The site considered here, on a reverse transcriptase zinc-binding domain-containing protein from Brachypodium distachyon, is a largely helical surface with aliphatic and aromatic side chains at its center and arginines at its edges. An antibody Fv has to cover the nonpolar part while accommodating the charges and backbone polar groups around it. All structures and effects described below come from computation, not from experiment.

Target sequence: MVVGNGSSTLFWEDRWMDGRAISKLAPALYQLISKRTCKSRNVNEALADQRWIRDIRGALGPVALWQYIQIRNLVRDVLLTDAADVLQIWI

Starting Fv: VH: QVQLVQSGAEVKKPGASVKVSCKASGYTADYTFYHWVRQAPGQGLEWMGTIYIDGSYINYAQKFQGRVSMTRDTSTSTVYMELSSLRYEDTAVYYCARQDIYLDYSDPDDDPFALEYWGQGTLVTVSS VL: QSVLTQPASVSGSPGQSITISCTGTSSDIGGYDVVSWYQQHPGKAPKLMIYEVNKRPSGVSSRFSGSKSGNTASLTISGLQAEDEADYYCFSLTSNDNYVFGGGTKLTVL

Predicted complex (target, then binder):
């Protein structure tokens, strides 16, 4: 997925980070996110006021904490546009 | 600046217990982990365990499972390590060390994932 | 509890560069970019010198640098000085939310 406004792209499970899903980049952190949130939280909502941080349930052990830091750094510079999200086609 | 001040030296007999305190001064972070590390005379550093300051996370090195207890008193910014069933080989300097992480902080260089702050050490001698 | 492997001792002359190795596994050094290095002078608490493989805390000399390749981390001290004579320890997170120190390296400045 190439993210535009982030409204049709799932934050955790869609491959929107340069063809990579956050659930694969941060598996220990991903285990602390409810299944409902994983299936409904889009990129637009997740980045608004850093909502994705408040979706984390429970205490972060050291591995999950390290993964949190990596994801925070990756997403802090993401800029959303008014354009629709598009599926990236590899040719 | 964060400072860690530990309780004074202890002399204990085999089979006794010791409780070492570590009092922090300075600001707090979103995630504050305290580590306990010991060093026997002439030996290297040995990690004993980690406690999150709010008490929601505790992990002990397997070598110390069943003998070590780490606790905290957030009202006094103090963490404790208690080691029971002391043996002669438990003679060591015991250090507390602290790791701070800020959840909302955007600069990756300001969250060192490391033992940034150390107490002065507490000598515990086990002698009959 | 496993121990990361460091040489027991290294030595160098003033002005030289030396490197201290720290070898672990894919479950620690190789799995995470979190290795840190500590300097300890006799009778003193350890001091953080390098964190997250290659980052220096404020107040640590640029003569200290870090790197990692595969399961081996390295601490390099350039422009060696007498005050660098100390014990050096690597430290890493492991996949079981545990931590492990290396065995330590005594640096002697000749």
């Amino acid at each position: 997925m190439v993210v535009g406004n982030g409204s049709s792209t799932l934050f955790w499970e869609d491959r929107w980070m340069d063809g990579r899903a956050i659930s694969k980049l941060a598996p220990a952190l991903y285990q602390l996110i409810s299944k409902r949130t994983c299936k409904s939280r889009n990129v637009n909502e997740a980045l608004a006021d850093q909502r994705w941080i408040r979706d984390i349930r429970g205490a972060l052990g050291p591995v999950a904490l390290w993964q949190y830091i990596q994801i925070r750094n990756l997403v802090r510079d993401v800029l959303l546009t008014d354009a629709a999200d598009v599926l990236q086609i590899w040719i | 600046q964060v400072q860690l001040v530990q309780s004074g030296a202890e002399v204990k007999k085999p089979g006794a217990s010791v409780k070492v305190s570590c009092k922090a001064s300075g600001y707090t972070a979103d995630y504050t982990f305290y580590h306990w590390v010991r060093q026997a005379p002439g030996q290297g550093l040995e990690w004993m365990g980690t406690i999150y300051i709010d008490g929601s996370y505790i992990n002990y090195a397997q070598k110390f499972q069943g003998r070590v207890s780490m606790t905290r008193d957030t009202s006094t910014s103090t963490v404790y390590m208690e080691l029971s069933s002391l043996r002669y080989e438990d003679t060591a300097v015991y250090y507390c060390a602290r790791q701070d992480i800020y959840l909302d902080y955007s600069d990756p260089d300001d969250d060192p994932f490391a033992l940034e702050y150390w107490g002065q050490g507490t000598l515990v001698t086990v002698s009959s | 509890q496993s121990v990361l492997t460091q040489p027991a001792s290294v030595s160098g002359s003033p002005g030289q560069s030396i490197t201290i190795s720290c070898t672990g596994t894919s479950s620690d050094i190789g799995g995470y970019d979190v290795v840190s290095w500590y300097q300890q002078h006799p009778g003193k608490a350890p001091k953080l010198m390098i964190y997250e493989v290659n980052k220096r805390p404020s107040g640590v000399s640029s003569r200290f640098s870090g790197s990692k390749s595969g399961n081996t981390a390295s601490l390099t001290i350039s422009g060696l000085q007498a005050e660098d004579e100390a014990d050096y320890y690597c430290f890493s997170l492991t996949s079981n939310d545990n931590y492990v120190f290396g065995g330590g390296t005594k640096l002697t400045v000749l």

Heavy- and light-chain residues carry the prefixes H: and L:, and target residues have none. Numbering is sequential along each chain and follows no antibody scheme. Each trial is compared with the baseline, the best design up to that point.

## Trial 1

L:L93D replaces a CDR-L3 leucine that rests against Pro62 and Val63. The mutation is computed to be strongly unfavorable, and no reliable binding mode emerges. Burying a carboxylate against two nonpolar side chains probably costs hydration without offering anything in return.

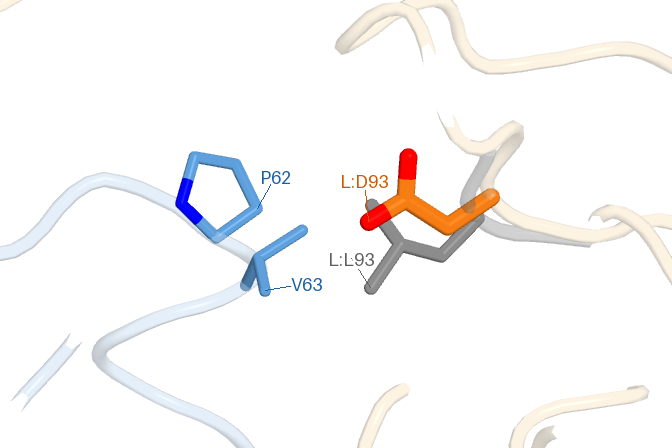
L:L93D overlaid on the baseline pose beside Pro62 and Val63, with the old side chain gray, the new one orange and target residues blue. Throughout, dashed lines are the polar contacts of just the one model drawn; only those that persist from model to model count as bonds in the text.

## Trial 2

H:F113Y adds a hydroxyl to the CDR-H3 ring that contacts Pro62, Leu65, Trp66 and Ile69. It is predicted to stabilize the complex and enters the baseline. The tyrosine still lies against Leu65, Trp66 and Ile69 and now hydrogen-bonds to the Pro62 backbone, which plausibly explains the gain. The H:Tyr102 backbone also picks up a bond to Tyr68.

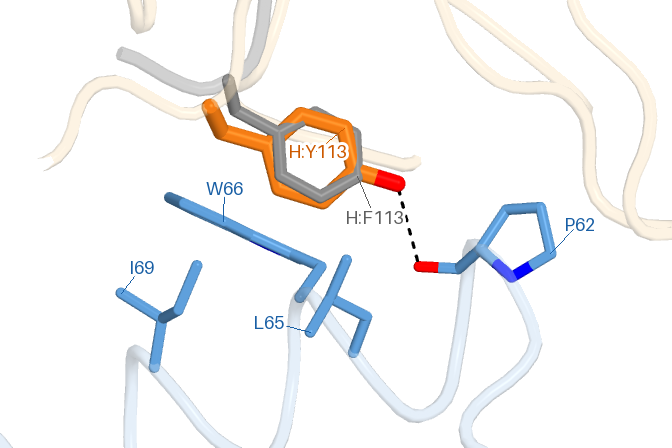
H:F113Y with Pro62, Leu65, Trp66 and Ile69.

## Trial 3

H:I101D + H:S106N + H:D111W + H:Y113W remodels CDR-H3. H:Ile101 contacts Leu65, Tyr68 and Ile69, the H:Ser106 backbone bonds to Arg76, H:Asp111 forms a salt bridge with Arg72, and H:Tyr113 bonds to the Pro62 backbone. The set is expected to reduce affinity sharply, and the model cannot place the variant with confidence. A buried charge, a lost ion pair and an oversized ring are all possible causes.

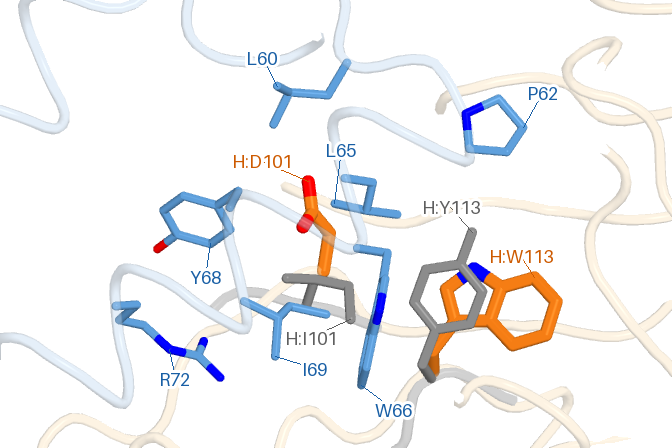
H:I101D and H:Y113W overlaid on the baseline pose near Leu65, Trp66, Tyr68 and Ile69.

## Trial 4

H:F33Y alters a CDR-H1 phenylalanine that leans on Leu65. The modelled interaction gets stronger, and the mutation is retained. The ring stays on Leu65 while its hydroxyl reaches the Leu60 backbone. As in trial 2, tyrosine appears to add a polar anchor without giving up hydrophobic contact.

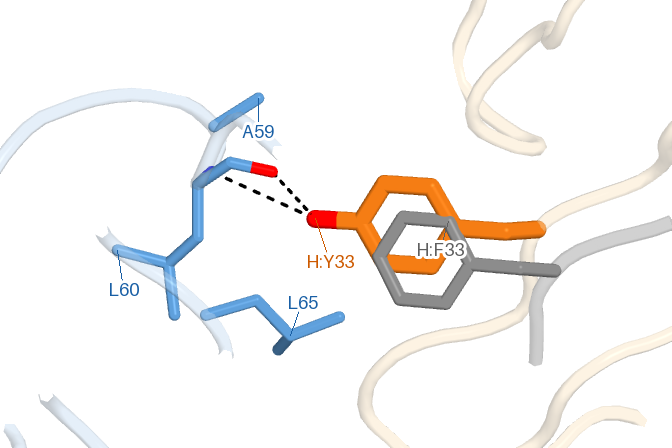
H:F33Y with Ala59, Leu60 and Leu65.

## Trial 5

In H:Y31F + H:P108V + H:Y113R + L:Y32Q, the outgoing residues touch, respectively, Leu60 and Leu65, Arg76, the Pro62–Ile69 helical face, and Val63. The combination is predicted to destabilize the complex severely, leaving no dependable pose. Replacing rings on nonpolar surface with arginine and glutamine is a likely cause, although no mutation is tested alone.

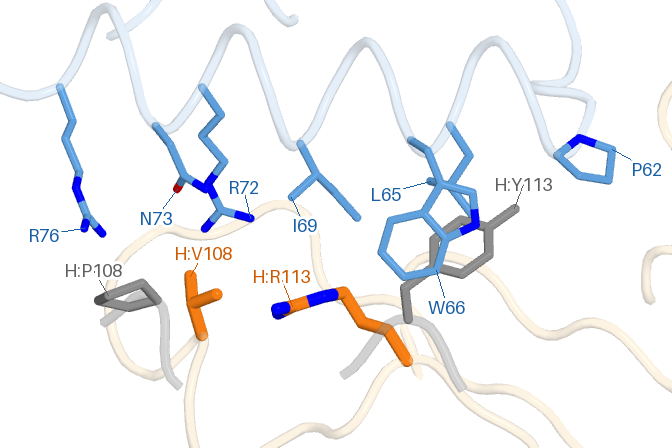
H:Y113R and H:P108V with Pro62, Leu65, Trp66, Ile69, Arg72 and Arg76.

## Trial 6

H:Y102A + H:D104E + L:D28N + L:V34A spans both chains. H:Tyr102 bonds to Tyr68 and Arg72 through its backbone, H:Asp104 grazes Gln50, Ile53 and Tyr68, L:Asp28 has no persistent contact, and L:Val34 meets Trp66. The set is computed to be favorable, and all four mutations are carried forward.

H:Ala102 keeps the backbone bonds, so the ring seems dispensable, and L:Ala34 still touches Trp66. H:Glu104 only brushes Ile53, and L:Asn28 stays off the target. Nearby, L:Tyr32 gains Trp66, L:Leu93 regains Val63, and H:Leu103 gains Leu60 but loses its bond to Tyr68. The benefit may come from this repacking and cannot be assigned to one mutation.

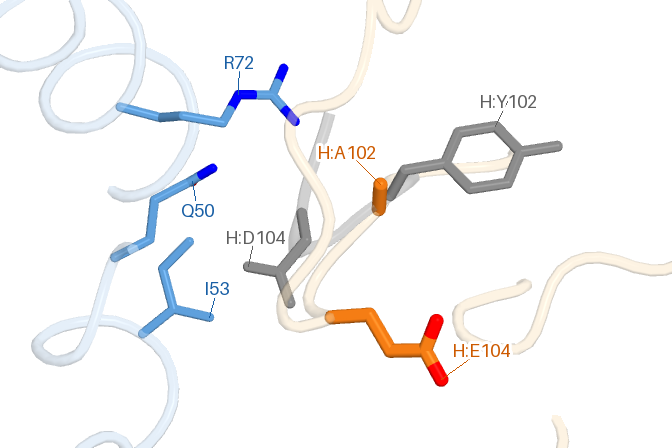
H:Y102A and H:D104E with Gln50, Ile53 and Arg72.

## Trial 7

H:Y105F removes the hydroxyl from a residue in marginal contact with Gln50. Predicted affinity is essentially unchanged, and the baseline stands. The phenylalanine settles more fully against Gln50, but contact with this peripheral polar residue seems to be worth little.

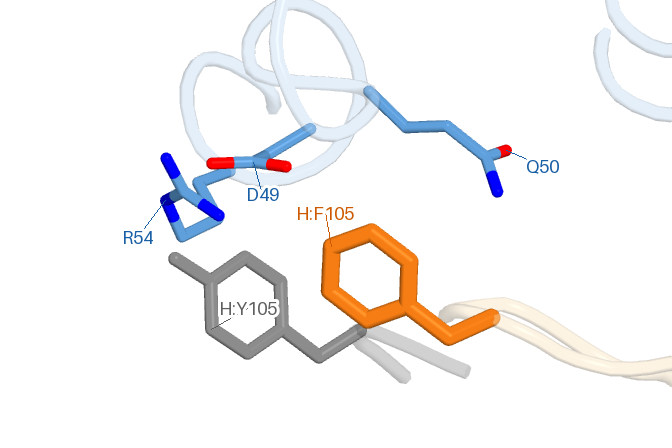
H:Y105F with Asp49, Gln50 and Arg54, the baseline binder overlaid on the new pose.

## Trial 8

H:Y52M + H:L103V changes a tyrosine lying on Ala59 and a leucine lying on Leu60 and Tyr68. The pair is computed to be neutral and is not kept. H:Met52 has no lasting contact, while H:Val103 shifts to Ile53 and bonds to Tyr68 through its backbone. Gains and losses may cancel, or these contacts may be interchangeable.

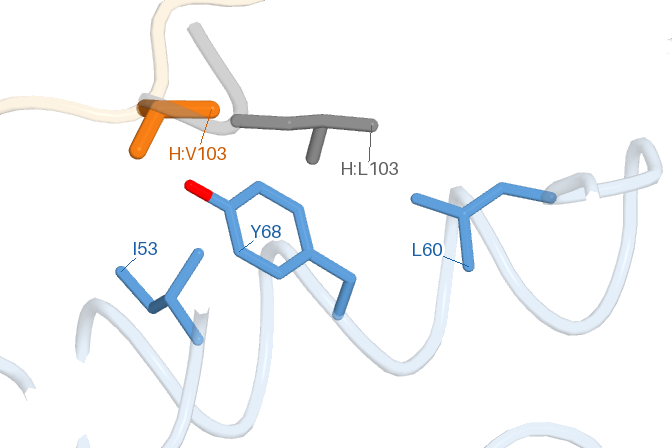
H:L103V with Ile53, Leu60 and Tyr68.

## Trial 9

H:I101L + H:Y105P + L:E52R + L:D97T alters residues that contact, in order, the Leu65/Tyr68/Ile69 patch, Gln50 (lightly), Trp66, and Gly61 and Pro62. L:Asp97 also hydrogen-bonds to the Val63 backbone. The modelled interaction gets much weaker.

H:Leu101 and L:Arg52 keep their partners and H:Pro105 meets Arg72, but L:Thr97 loses the hydrogen bond and only skims Pro62. An aspartate suits the exposed amides at the start of a helix, so its loss is a plausible cause. The charge reversal and the proline may also contribute.

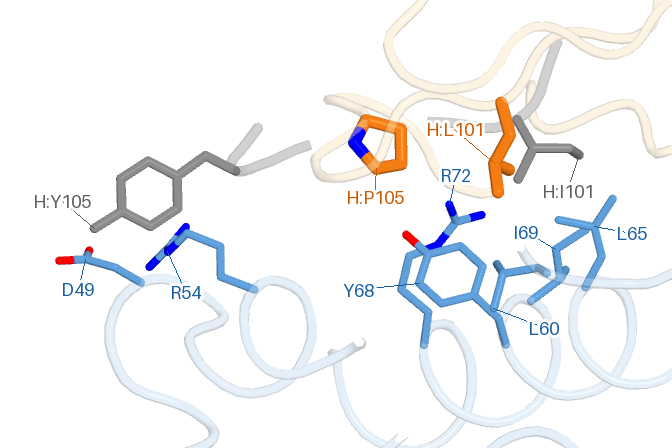
H:I101L and H:Y105P with Leu65, Tyr68, Ile69 and Arg72.

## Trial 10

H:Y57F + H:E104D + H:P108R + H:Y113F includes two reversions. H:Tyr57 covers Ala59, Gly61 and Pro62, H:Glu104 and H:Pro108 lightly touch Ile53 and Arg72, respectively, and H:Tyr113 bonds to the Pro62 backbone. No appreciable change in affinity is expected, so the baseline is kept.

H:Phe57 loses Ala59, H:Asp104 grazes Gln50, H:Arg108 has no regular partner, and H:Phe113 packs without the hydrogen bond. New contacts from H:Tyr31 to Leu60 and Tyr68 may compensate, or the hydroxyl at H:113 may matter less in this background.

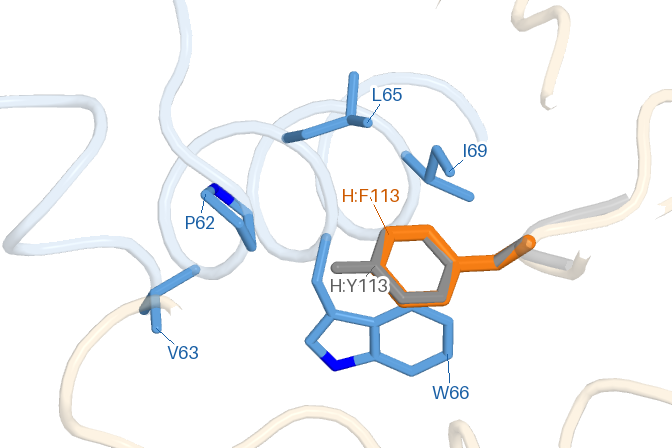
H:Y113F with Pro62, Leu65, Trp66 and Ile69.

## Trial 11

L:Y32E + L:D33Y moves the aromatic residue along CDR-L1. L:Tyr32 lies against Val63 and Trp66, whereas L:Asp33 scarcely reaches Trp66. The pair is predicted to destabilize the complex and is dropped. L:Tyr33 takes over Val63, L:Glu32 makes only a backbone bond to Trp66, and H:Ala102 loses its bond to Tyr68. A ring at L:32 apparently covers this nonpolar patch better.

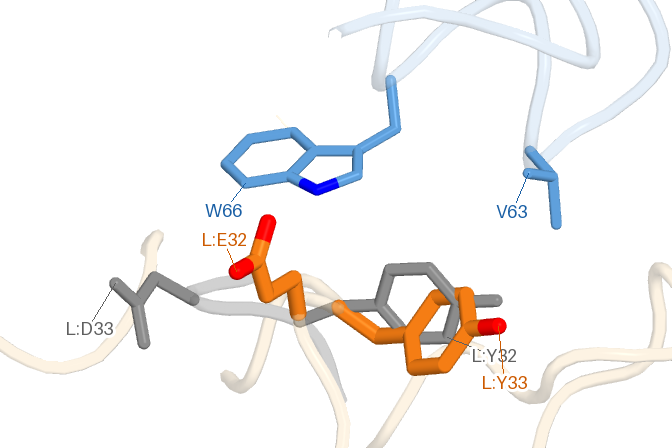
L:Y32E and L:D33Y with Val63 and Trp66.

## Trial 12

H:Y52N shrinks the CDR-H2 residue that contacts Ala59. The modelled interaction stays about the same, and the mutation is not adopted. The asparagine makes no consistent contact, suggesting, in line with trial 8, that this ring contributes little.

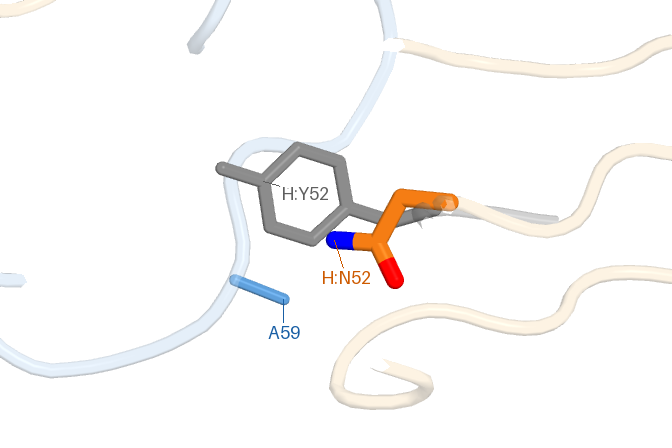
H:Y52N with Ala59.

## Trial 13

H:Y57S + L:Y32F + L:S95D + L:D97F surrounds the start of the central helix. H:Tyr57 covers Ala59, Gly61 and Pro62, L:Tyr32 contacts Val63 and Trp66, L:Ser95 brushes Val63, and L:Asp97 bonds to the Val63 backbone. A large drop in affinity is predicted, with no well-defined complex. Phenylalanine cannot supply the aspartate's hydrogen bond and serine cannot cover what a ring does, but their effects are not separable.

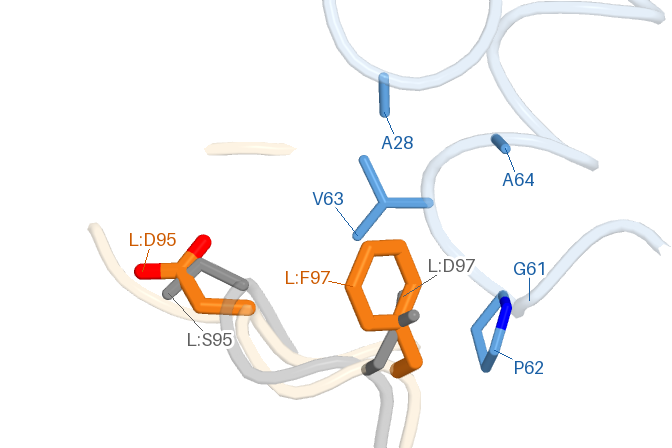
L:D97F and L:S95D overlaid on the baseline pose near Gly61, Pro62, Val63 and Ala64.

## Trial 14

H:Y105R + L:D33G replaces residues that only graze Gln50 and Trp66, respectively. The computed effect is negligible, and the baseline is unchanged. H:Arg105 does not engage the target, and L:Gly33 remains at the fringe of Trp66. Both side chains are probably too peripheral to matter much.

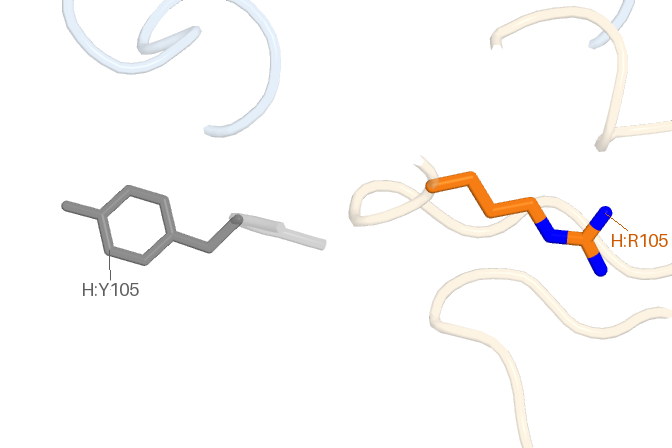
H:Y105R with the baseline binder overlaid on the new pose and no target residue close enough to be drawn.

## Trial 15

H:Y31L + H:Y52N replaces a tyrosine that by now has no stable contact and the tyrosine on Ala59. The pair is expected to enhance affinity and becomes the baseline.

H:Leu31 lightly touches Leu60 and Leu65, and H:Asn52 stays clear of the target. H:Leu103 moves from Leu60 to Ile53, H:Glu104 reaches Arg54, and H:Ile101 loses Ile69. Since H:Y52N alone is neutral, H:Y31L probably drives the gain, alone or together with it. Its own contacts are slight, so it may act by letting CDR-H3 resettle.

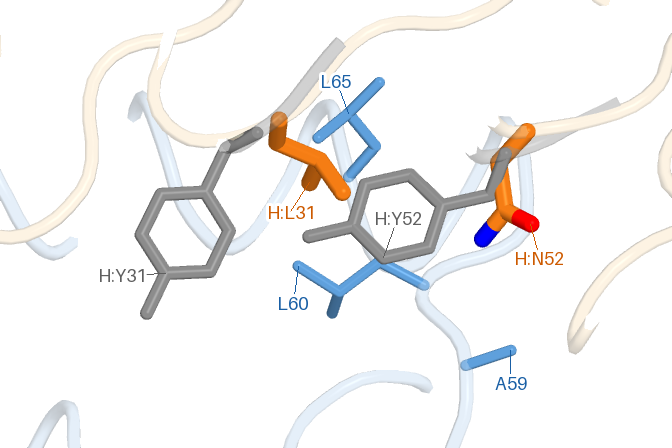
H:Y31L and H:Y52N with Ala59, Leu60 and Leu65.

## Trial 16

H:I101V + L:A34E shortens the isoleucine on Leu65 and Tyr68 and changes the alanine on Trp66. The pair is computed to be highly unfavorable. H:Val101 retains only Leu65, the H:Ala102 bond to Tyr68 disappears, and CDR-H3 lets go of Ile53 and Arg54. L:Glu34 still meets Trp66, but puts a charge where small nonpolar residues have sat. Either mutation could be responsible.

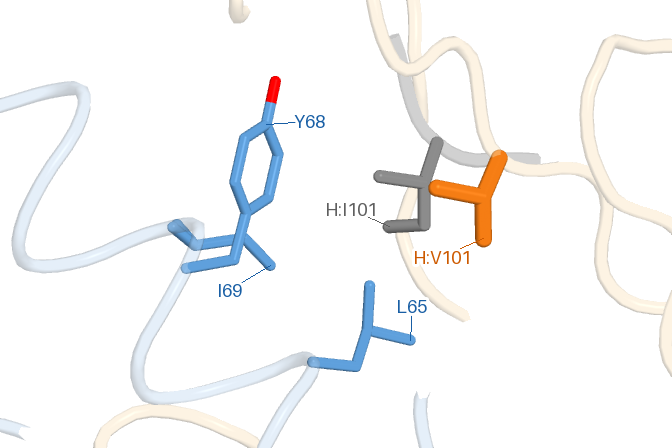
H:I101V with Leu65, Tyr68 and Ile69.

## Trial 17

H:L103M + L:L93Y replaces the leucine on Ile53 and Tyr68 and the leucine on Pro62 and Val63. The modelled interaction weakens greatly, and the pair is discarded.

H:Met103 keeps its partners and adds a backbone bond to Tyr68, while L:Tyr93 extends to Trp66. However, H:Glu104 loses Arg54, H:Pro108 loses Arg72 and L:Asp97 loses Gly61. The bulkier ring may wedge the partners apart, though the contacts do not establish this.

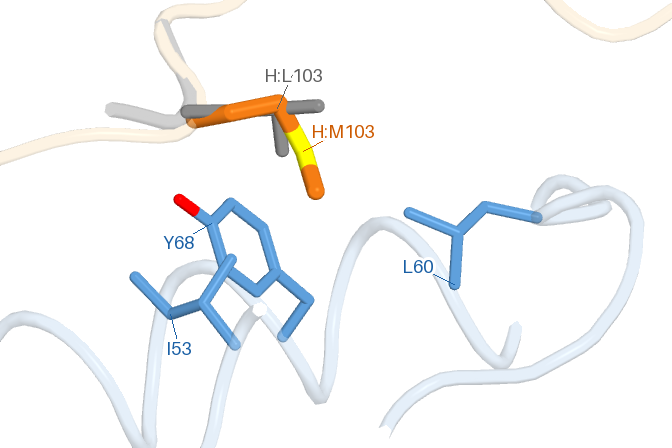
H:L103M with Ile53, Leu60 and Tyr68.

## Resulting design and site preferences

The best design is that of trial 15, carrying H:Y31L + H:F33Y + H:Y52N + H:Y102A + H:D104E + H:F113Y + L:D28N + L:V34A. Its predicted complex is well defined and computed to be far more favorable than the starting one.

Final Fv: VH: QVQLVQSGAEVKKPGASVKVSCKASGYTADLTYYHWVRQAPGQGLEWMGTINIDGSYINYAQKFQGRVSMTRDTSTSTVYMELSSLRYEDTAVYYCARQDIALEYSDPDDDPYALEYWGQGTLVTVSS VL: QSVLTQPASVSGSPGQSITISCTGTSSNIGGYDAVSWYQQHPGKAPKLMIYEVNKRPSGVSSRFSGSKSGNTASLTISGLQAEDEADYYCFSLTSNDNYVFGGGTKLTVL

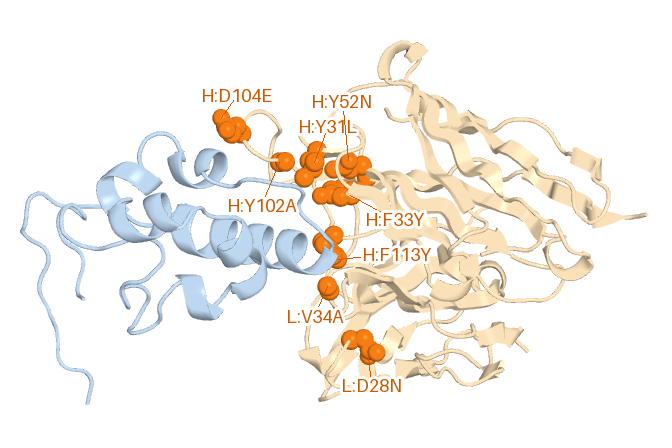
The final complex, with the target pale blue, the binder pale orange and side chains that differ from the start as orange spheres.

The predictions favor close nonpolar coverage of the helical face from Pro62 to Ile69, with hydrogen bonds to the adjoining backbone. The clearest single gains are tyrosines at H:33 and H:113, which both pack on Leu65 and bond to the backbones of Leu60 and Pro62, respectively. Leucine at L:93 suits Pro62 and Val63.

Evidence from combined mutations supports isoleucine at H:101, a ring at H:57 and L:32, a small nonpolar residue at L:34, leucine at H:31, and aspartate at L:97 for the Val63 backbone. H:102 works through its backbone, and H:103 accepts leucine or valine. At the edges, H:Glu104 and H:Asp111 form salt bridges with Arg54 and Arg72 in the final model, although their individual value is untested. H:52 and H:105 are comparatively tolerant.

The predictions disfavor a carboxylate at L:93 and, less certainly, new charges at H:101, H:113, L:32 or L:34, larger rings at L:93 or H:113, and removal of L:Asp97.